Student: The target is an acyl carrier protein from Pseudomonadota, and the binder is a nanobody.
Target sequence: MMSIIEELQPIFRSVFEDTGLIVTREMSANDVENWDSLNHITLIVEIELHTGLTLTTEDLMNLANVGDFIDMLESKGFIPNGAG
Starting nanobody: EVQLVESGGGLVEAGGSLRLSCVASGLTPDIILLAWFRQVPGQEREFVSHISTLTGLTYYADSVKGRFTISRDNAKNAMYLQMNELKPDDTAVYYCAALEYGSRGPLNPASYAFWGQGTQVTVSS

This is the structural model for those sequences.
Amino acid sequence: MMSIIEELQPIFRSVFEDTGLIVTREMSANDVENWDSLNHITLIVEIELHTGLTLTTEDLMNLANVGDFIDMLESKGFIPNGAG
Amino acid sequence: EVQLVESGGGLVEAGGSLRLSCVASGLTPDIILLAWFRQVPGQEREFVSHISTLTGLTYYADSVKGRFTISRDNAKNAMYLQMNELKPDDTAVYYCAALEYGSRGPLNPASYAFWGQGTQVTVSS
């Protein structure tokens, strides 16, 4: 069984080009050198492709950290792989 | 209606500085990037920088990184480009542009739906 963070961590590592990146709920763009506006959009696109969700700008507004993003994905119905 | 109006262009000596402004009105919630592009006559528009309306994060073309700074003042509905250490190669018409969420290719001018009229920057040697 895999948490949402564990499932999404390879996407974060690939987008930010950091194979050692450890994703936490508290992590934000201030913590990641390559988290710029281009990679932010790339991350969103890759997560939409992975989850099958269609996110709106309202969904994406006011997200302060990874935890907020995860909570938003769960509210849209995302269930981690292997949950059952 | 989305409208973008650039100002602040002019003639400046190499090594000098200039600040461009873009006043944006009518922005919808779907506008996620504001950008600067530039164009030399006879060439395609070239990406310079963009800033996210969602996060405030920025991105720069390699040719301007470390010399140019993009910023935004949400209260004034304005975007700025501070251009330092200007080179003759920076001579161009500078445009501000806006990208809607769902468009792909945030470095590609064809992906941007809204454009200003442009402001000329000329850097003399």
């Amino acid at each position: 069984m895999m948490s949402i963070i564990e499932e999404l961590q390879p996407i974060f590592r690939s987008v930010f080009e950091d194979t050692g990146l450890i994703v936490t709920r508290e992590m934000s763009a201030n913590d990641v050198e390559n988290w710029d506006s281009l990679n932010h959009i790339t991350l969103i696109v890759e997560i939409e492709l992975h989850t099958g969700l269609t996110l709106t700008t309202e969904d994406l507004m006011n997200l302060a950290n990874v935890g907020d993003f995860i909570d938003m994905l769960e509210s849209k119905g995302f269930i981690p792989n292997g949950a059952g | 209606e989305v409208q973008l109006v650039e100002s602040g262009g002019g003639l400046v000596e190499a090594g000098g500085s200039l600040r461009l402004s873009c006043v944006a009105s009518g922005l919808t919630p779907d506008i996620i990037l504001l950008a600067w592009f530039r164009q030399v006559p006879g060439q395609e528009r070239e990406f310079v920088s963009h800033i996210s309306t969602l996060t405030g994060l920025t991105y720069y073309a390699d040719s301007v990184k470390g010399r140019f700074t993009i910023s935004r003042d949400n209260a004034k509905n304005a975007m700025y480009l501070q251009m330092n250490e200007l080179k003759p190669d920076d001579t161009a018409v500078y445009y501000c542009a806006a990208l809607e969420y769902g468009s792909r290719g945030p470095l590609n001018p064809a992906s941007y739906a809204f454009w200003g009229q442009g402001t000329q920057v000329t850097v003399s040697s």
All the structures and effects we discuss are model-based predictions, and no experiment has checked any of them. The first step is Leu57 to Arg. Leu57, in CDR2, packs against the target's Ala29, Asp36, Ser37 and His40. What does the mutation do?

Tutor: Predicted affinity decreases sharply, so the starting design stays the running best. The model finds no reliable placement for Arg57. Leucine is compact and greasy, whereas arginine is long and charged, which probably suits this patch poorly even with the target's Asp36 nearby.

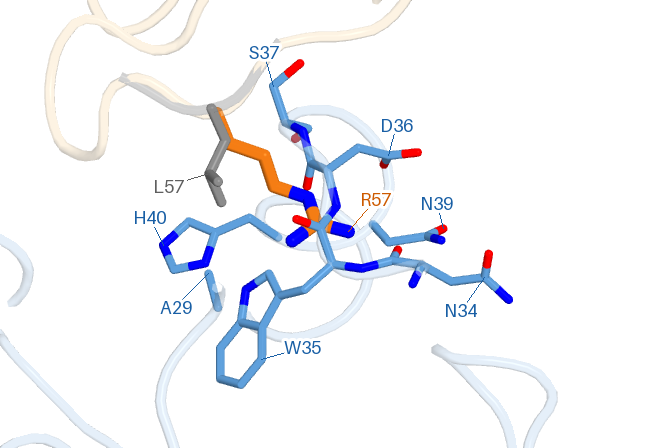
Leu57 to Arg, laid onto the earlier design's pose, with the old side chain in gray, the new one in orange and the target's Ala29, Asn34, Trp35, Asp36, Ser37, Asn39 and His40 in blue. Here and below, any dashes link polar atoms that lie close in one sampled model; the description keeps to bonds found in a majority of the models.

Student: Next, two mutations together: Thr55 to Tyr in CDR2 and Gly102 to Arg in CDR3. Thr55 packs on the target's His40, while Gly102 has no lasting contact.

Tutor: Predicted affinity decreases, and the pair is dropped. Neither new side chain gets a dependable position, so the contacts can't say which mutation is responsible.

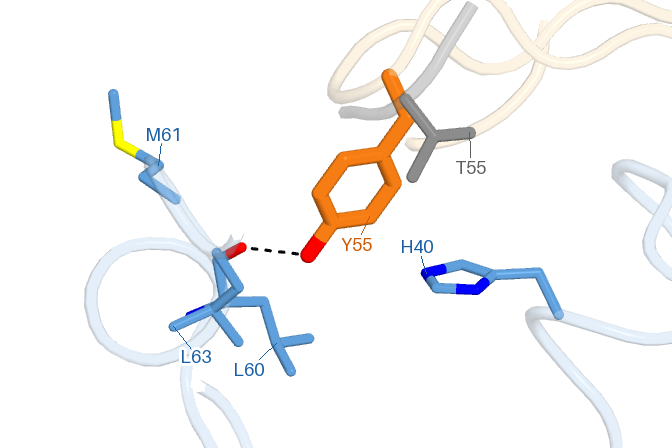
Thr55 to Tyr, near the target's His40, Leu60, Met61 and Leu63.

Student: What about Pro109 to Ala? Pro109 is in CDR3 but has no stable contact with the target.

Tutor: Predicted affinity holds about level, and the running best is kept. Ala109 doesn't reach the target either, which fits the lack of effect.

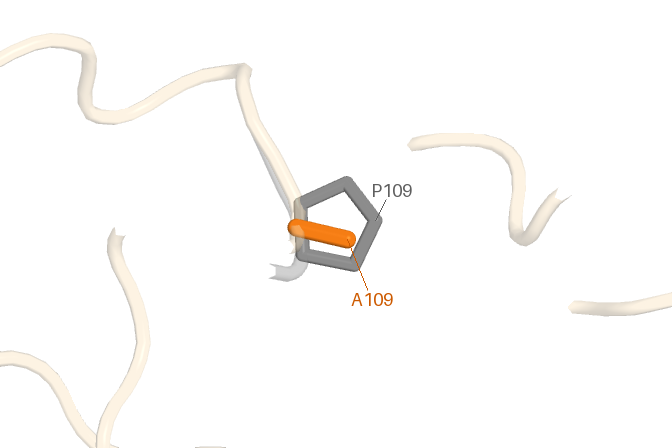
Pro109 to Ala, with no target residue close enough to be drawn.

Student: The next step pairs Leu54 to Tyr in CDR2 with Leu99 to Trp in CDR3. Leu54 packs on the target's Leu60, and Leu99 touches nothing consistently.

Tutor: Predicted affinity increases, so both mutations carry forward. Tyr54 now packs on the target's Thr57 and Met61, Trp99 packs on its Ile41, and the binder's unchanged Tyr101 gains packing on Thr56. Larger aromatic side chains plausibly cover more of this surface, but the two mutations' shares can't be separated.

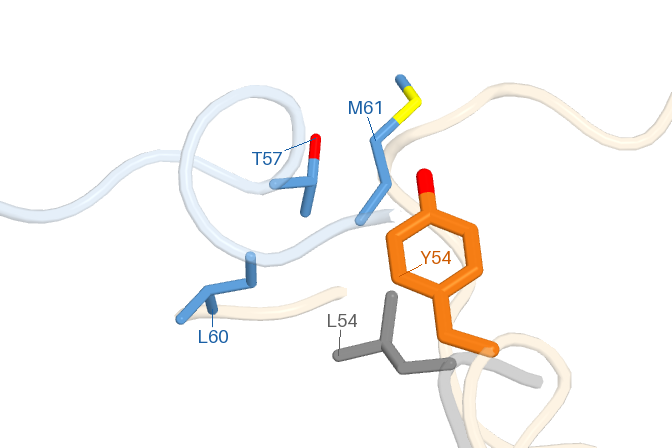
Leu54 to Tyr, near the target's Thr57, Leu60 and Met61.

Student: Now CDR1: Pro29 to Asp with Leu33 to Phe. Pro29 only grazes the target's Thr57, and Leu33 has slight contact with Ser37 and Ile41.

Tutor: Predicted affinity drops a long way, and the running best stands. Neither Asp29 nor Phe33 is placed reliably. The contacts don't show whether the added charge, the bulkier ring or both cause the loss.

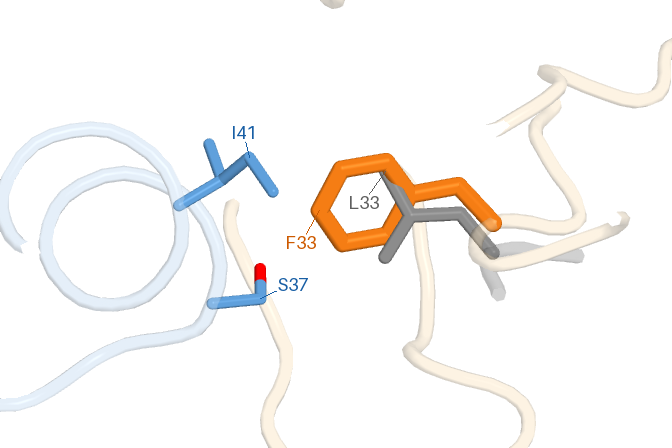
Leu33 to Phe, near the target's Ser37 and Ile41.

Student: Pro109 to Ala comes up again, this time with Tyr54 and Trp99 in place. Does the new background matter?

Tutor: Apparently not: predicted affinity is essentially unchanged, and the mutation is not adopted. Position 109 still makes no steady contact before or after, so it seems to lie outside the working interface.

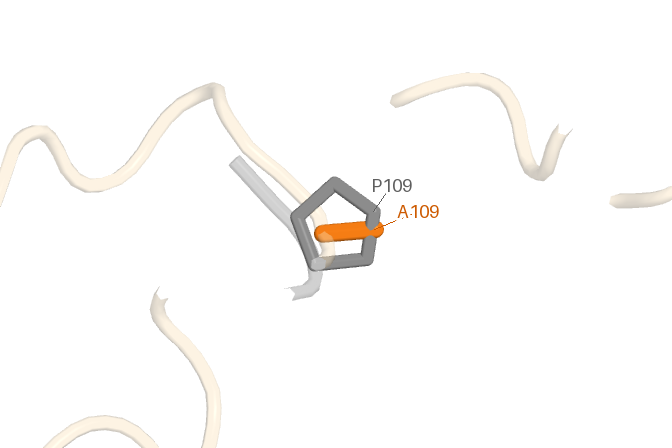
Pro109 to Ala in the updated design, with no target residue close enough to be drawn.

Student: Thr55 to Tyr returns too, now without Gly102 to Arg. Thr55 still packs only on the target's His40.

Tutor: This time predicted affinity increases greatly, and Tyr55 joins the running best. It keeps the packing on His40, and its side chain hydrogen-bonds to the backbone of the target's Leu60, Asn62 and Leu63. The backbone of the binder's His50 also gains a hydrogen bond to Ser37. Tyrosine probably suits this spot because it offers both an aromatic ring and a polar hydroxyl.

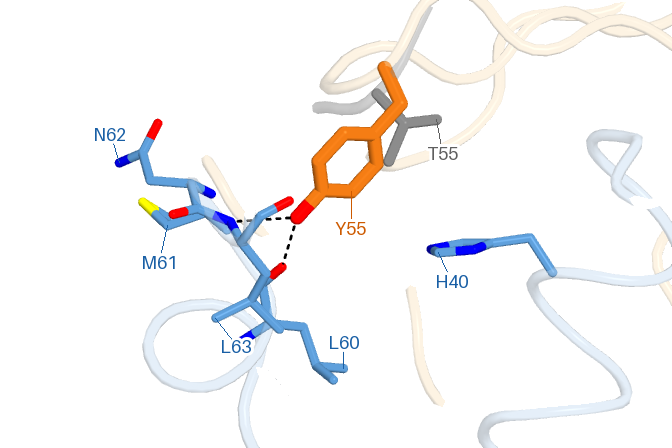
Thr55 to Tyr on its own, near the target's His40, Leu60, Met61, Asn62 and Leu63.

Student: Then Tyr55 to Ser, together with Tyr101 to Phe in CDR3. Tyr55 has the contacts you just described. Tyr101 packs on the target's Ile44, Leu55, Thr56 and Leu60, and its side chain hydrogen-bonds to Glu48 and to the backbone of Leu55.

Tutor: Predicted affinity falls steeply, and both tyrosines stay. Neither replacement has a trustworthy pose. Serine lacks the ring and phenylalanine lacks the hydroxyl, so each could plausibly cost something, but the step doesn't divide the blame.

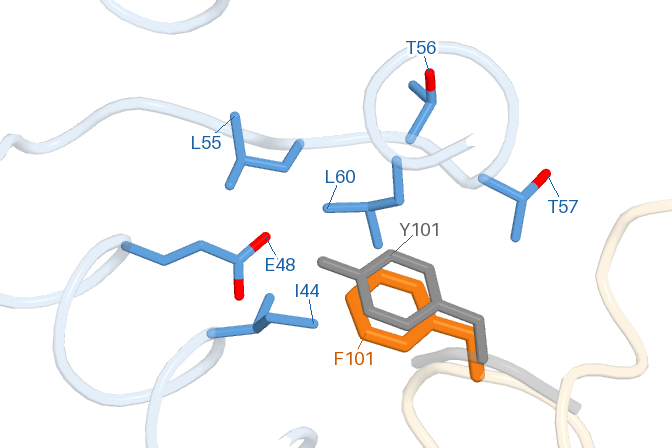
Tyr101 to Phe, near the target's Ile44, Glu48, Leu55, Thr56, Thr57 and Leu60.

Student: Gly102 to Arg is now tried alone. The glycine has no steady contact, and the target's acidic Glu48 is close by. Does a positive charge help?

Tutor: Predicted affinity decreases, and Gly102 remains. Arg102 does form a salt bridge with Glu48, so the contacts don't explain the loss. An added contact is no guarantee of a better predicted design. The result also makes Arg102 a likely culprit in the earlier pairing with Tyr55, though the background was different then.

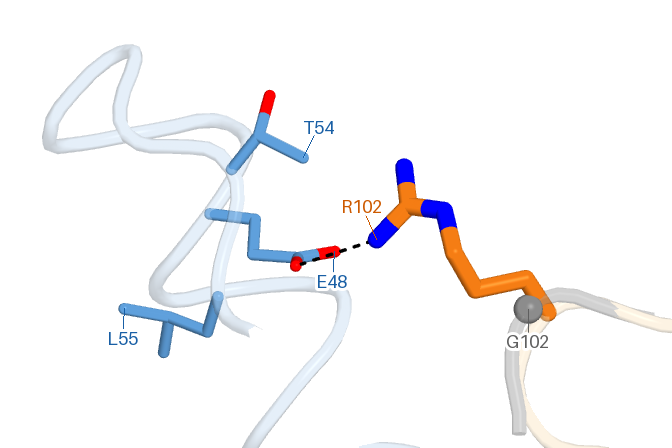
Gly102 to Arg, near the target's Glu48, Thr54 and Leu55.

Student: Three CDR2 mutations come next: His50 to Trp, Tyr54 to Phe and Leu57 to Gln. His50 hydrogen-bonds to the target's Ser37 and packs on Ser37 and Leu38; Tyr54 packs on Met61; Leu57 packs on Asp36, Ser37 and His40.

Tutor: Predicted affinity decreases sharply, and none is kept. No new side chain is placed with confidence. Polar Gln57 is a reasonable suspect, since Arg57 also fails, but the three can't be untangled.

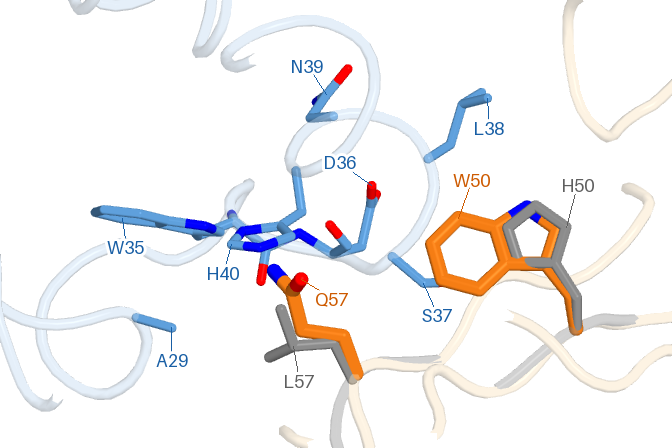
His50 to Trp and Leu57 to Gln, laid onto the earlier design's pose, near the target's Ala29, Trp35, Asp36, Ser37, Leu38, Asn39 and His40.

Student: Another triple: Ser52 to Asp and Thr58 to Tyr in CDR2, plus Gly105 to Asn in CDR3. Ser52 lightly touches the target's Ser37, Thr58 hydrogen-bonds to Ser37 through its backbone, and Gly105 has no stable contact.

Tutor: Predicted affinity increases, and all three enter the running best. Yet the contacts hardly move: Asp52 lightly touches Ser37 and His40, Tyr58 keeps the backbone bonds, Asn105 contacts nothing steadily, and His50 loses its backbone bond to Ser37. The source of the gain isn't visible here.

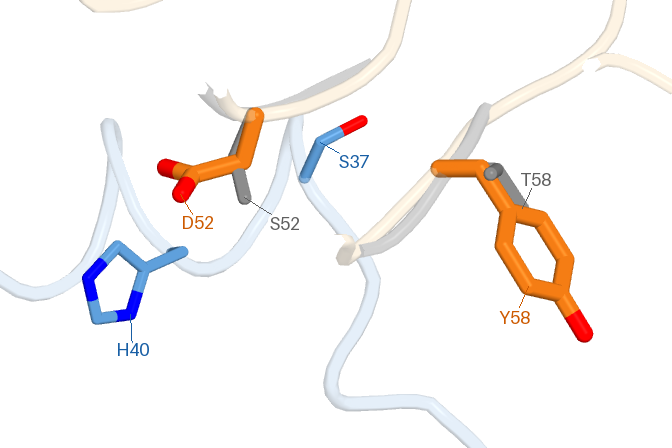
Ser52 to Asp and Thr58 to Tyr, near the target's Ser37 and His40.

Student: Two of those positions change again: Asp52 to Val and Tyr58 to Leu, with Leu107 to Phe in CDR3. Leu107 packs on the target's Leu38.

Tutor: Predicted affinity decreases sharply, so the running best is unchanged. Val52 packs on Ser37, Leu58 keeps the backbone bonds and Phe107 still packs on Leu38. Elsewhere, though, Asp30 loses a hydrogen bond to Thr57, and Tyr55 loses those to the backbone of Leu60 and Asn62. Those losses may explain the drop, despite some new CDR1 contacts; which mutation triggers them is unclear.

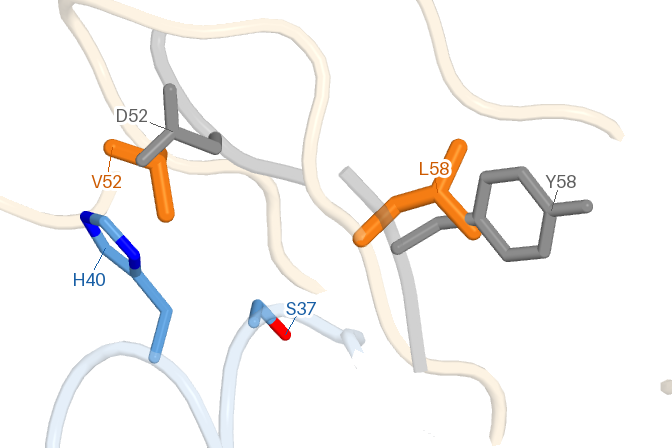
Asp52 to Val and Tyr58 to Leu, near the target's Ser37 and His40.

Student: How about His50 to Asn, Tyr54 to His and Leu107 to Ile? At this point His50 hydrogen-bonds to the target's Ser37 and packs on Leu38, Tyr54 packs on Met61, and Leu107 packs on Leu38.

Tutor: Predicted affinity barely shifts, and the set is not taken up. Asn50 keeps the hydrogen bond but not the packing, while His54 and Ile107 keep their predecessors' contacts. That continuity probably accounts for the small effect.

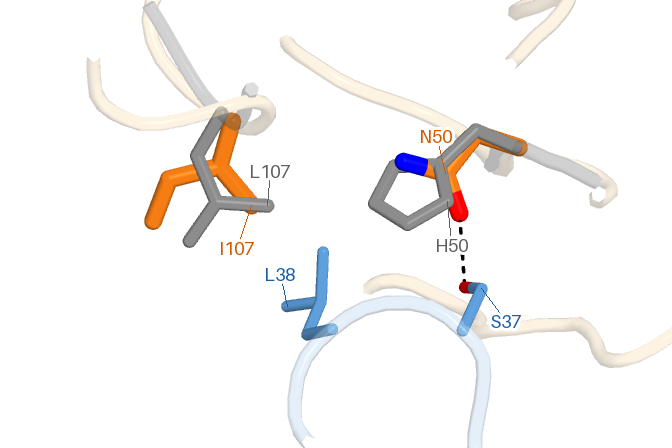
His50 to Asn and Leu107 to Ile, near the target's Ser37 and Leu38.

Student: In CDR1, Asp30 to Tyr. Asp30 hydrogen-bonds to the target's Thr57.

Tutor: Predicted affinity decreases, and Asp30 stays. Tyr30 packs on Thr57 but doesn't make the hydrogen bond, so the lost polar contact is a likely reason.

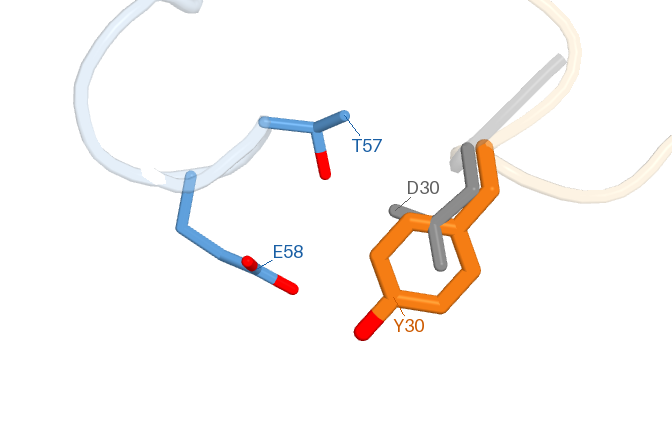
Asp30 to Tyr, near the target's Thr57 and Glu58.

Student: Now Ile32 to Glu in CDR1 with Tyr55 to Leu. Ile32 packs on the target's Ile41; Tyr55 packs on His40 and Leu63 and hydrogen-bonds to the backbone of Leu60, Asn62 and Leu63.

Tutor: Predicted affinity plunges, and both original residues remain. Glu32 has only slight contact with His40 and Ile41, and Leu55 packs on His40 without any of the hydrogen bonds. A charge beside greasy Ile41 and the missing hydroxyl are both plausible causes, not separable here.

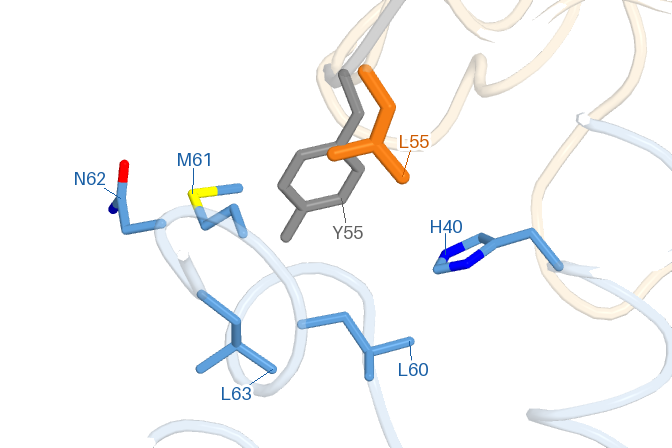
Tyr55 to Leu, near the target's His40, Leu60, Met61, Asn62 and Leu63.

Student: Next, Tyr54 to Arg with Leu107 to Ile. Tyr54 packs on the target's Met61, and Leu107 on Leu38.

Tutor: Predicted affinity decreases sharply; the running best holds. Arg54 packs on Thr57 and Met61 and hydrogen-bonds to the backbone of Thr57, but Tyr55 loses its bond to Asn62's backbone. Ile107 keeps its packing and sat in the earlier neutral set, so suspicion falls on Arg54, without proof.

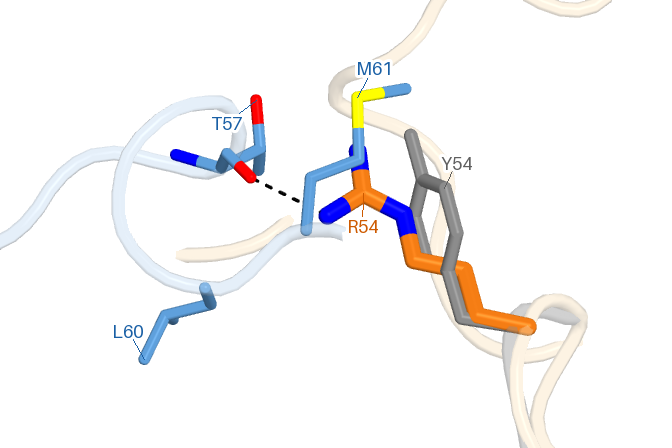
Tyr54 to Arg, near the target's Thr57, Leu60 and Met61.

Student: Then Leu57 to Ser with Tyr59 to Asp, both in CDR2. Leu57 packs on the target's Ala29, Asp36, Ser37 and His40. Tyr59 packs on Asp36 and Leu38, and its backbone hydrogen-bonds to Ser37.

Tutor: Predicted affinity falls heavily, and neither is accepted. Both new residues lack a settled pose. Serine gives up greasy bulk, and Asp59 would put a negative charge near the target's own Asp36; either could hurt.

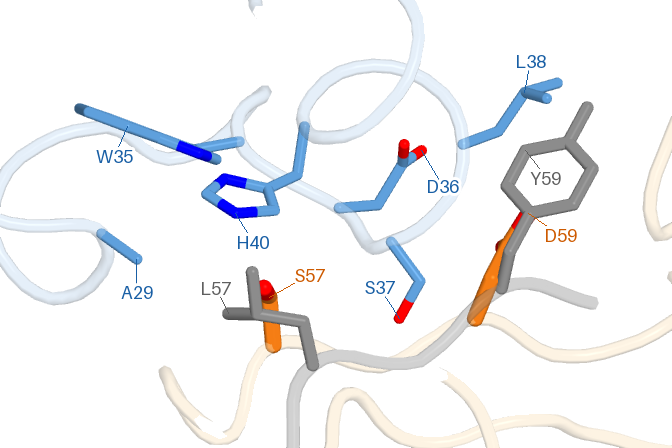
Leu57 to Ser and Tyr59 to Asp, near the target's Ala29, Trp35, Asp36, Ser37, Leu38 and His40.

Student: And Leu57 to Ile, where the old residue has those same contacts?

Tutor: Predicted affinity stays about the same, and Leu57 is retained. Ile57 still packs on Asp36, Ser37 and His40, though not on Ala29. Its similar size and greasiness probably explain the tolerance.

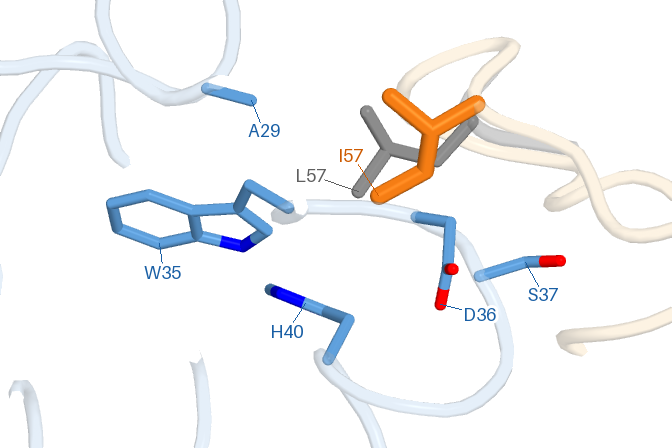
Leu57 to Ile, near the target's Ala29, Trp35, Asp36, Ser37 and His40.

Student: So which design finishes as the overall best?

Tutor: The one carrying Asp52, Tyr54, Tyr55, Tyr58, Trp99 and Asn105. Its predicted affinity is far higher than the starting design's.
Final nanobody: EVQLVESGGGLVEAGGSLRLSCVASGLTPDIILLAWFRQVPGQEREFVSHIDTYYGLYYYADSVKGRFTISRDNAKNAMYLQMNELKPDDTAVYYCAAWEYGSRNPLNPASYAFWGQGTQVTVSS

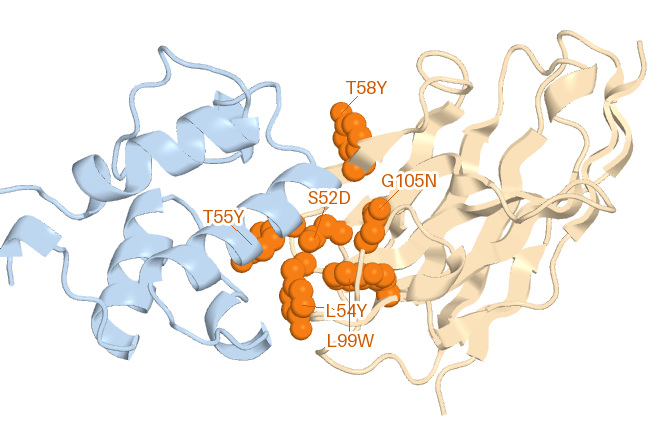
The whole final complex, with the target in pale blue, the binder in pale orange and the side chains that differ from the start as orange spheres.

Student: What does this target want from a binder?

Tutor: The predictions favor a greasy, medium-sized side chain at binder position 57, against the target's Ala29, Asp36, Ser37 and His40: Leu and Ile do equally well, Arg fails alone, and Gln and Ser fail in combinations. They favor Tyr at 55, which joins packing on His40 to hydrogen bonds with the backbone around Leu60 to Leu63. Tyr101 makes a similar mix of contacts near Ile44, Glu48 and Leu55, though its replacement was never tested alone.

Around these, Asp30 is favored for its hydrogen bond to Thr57, and an aromatic residue at 54 looks suitable beside Met61, with Arg there doubtful. Trp99 and Ile32 both meet Ile41, where a greasy surface seems the better match. At 107, Leu or Ile appears acceptable against Leu38.

As for what to avoid, the predictions speak against Arg at 102, even with its salt bridge, and cast doubt on charge at 32 and 59. Position 109 seems free to vary, at least between Pro and Ala.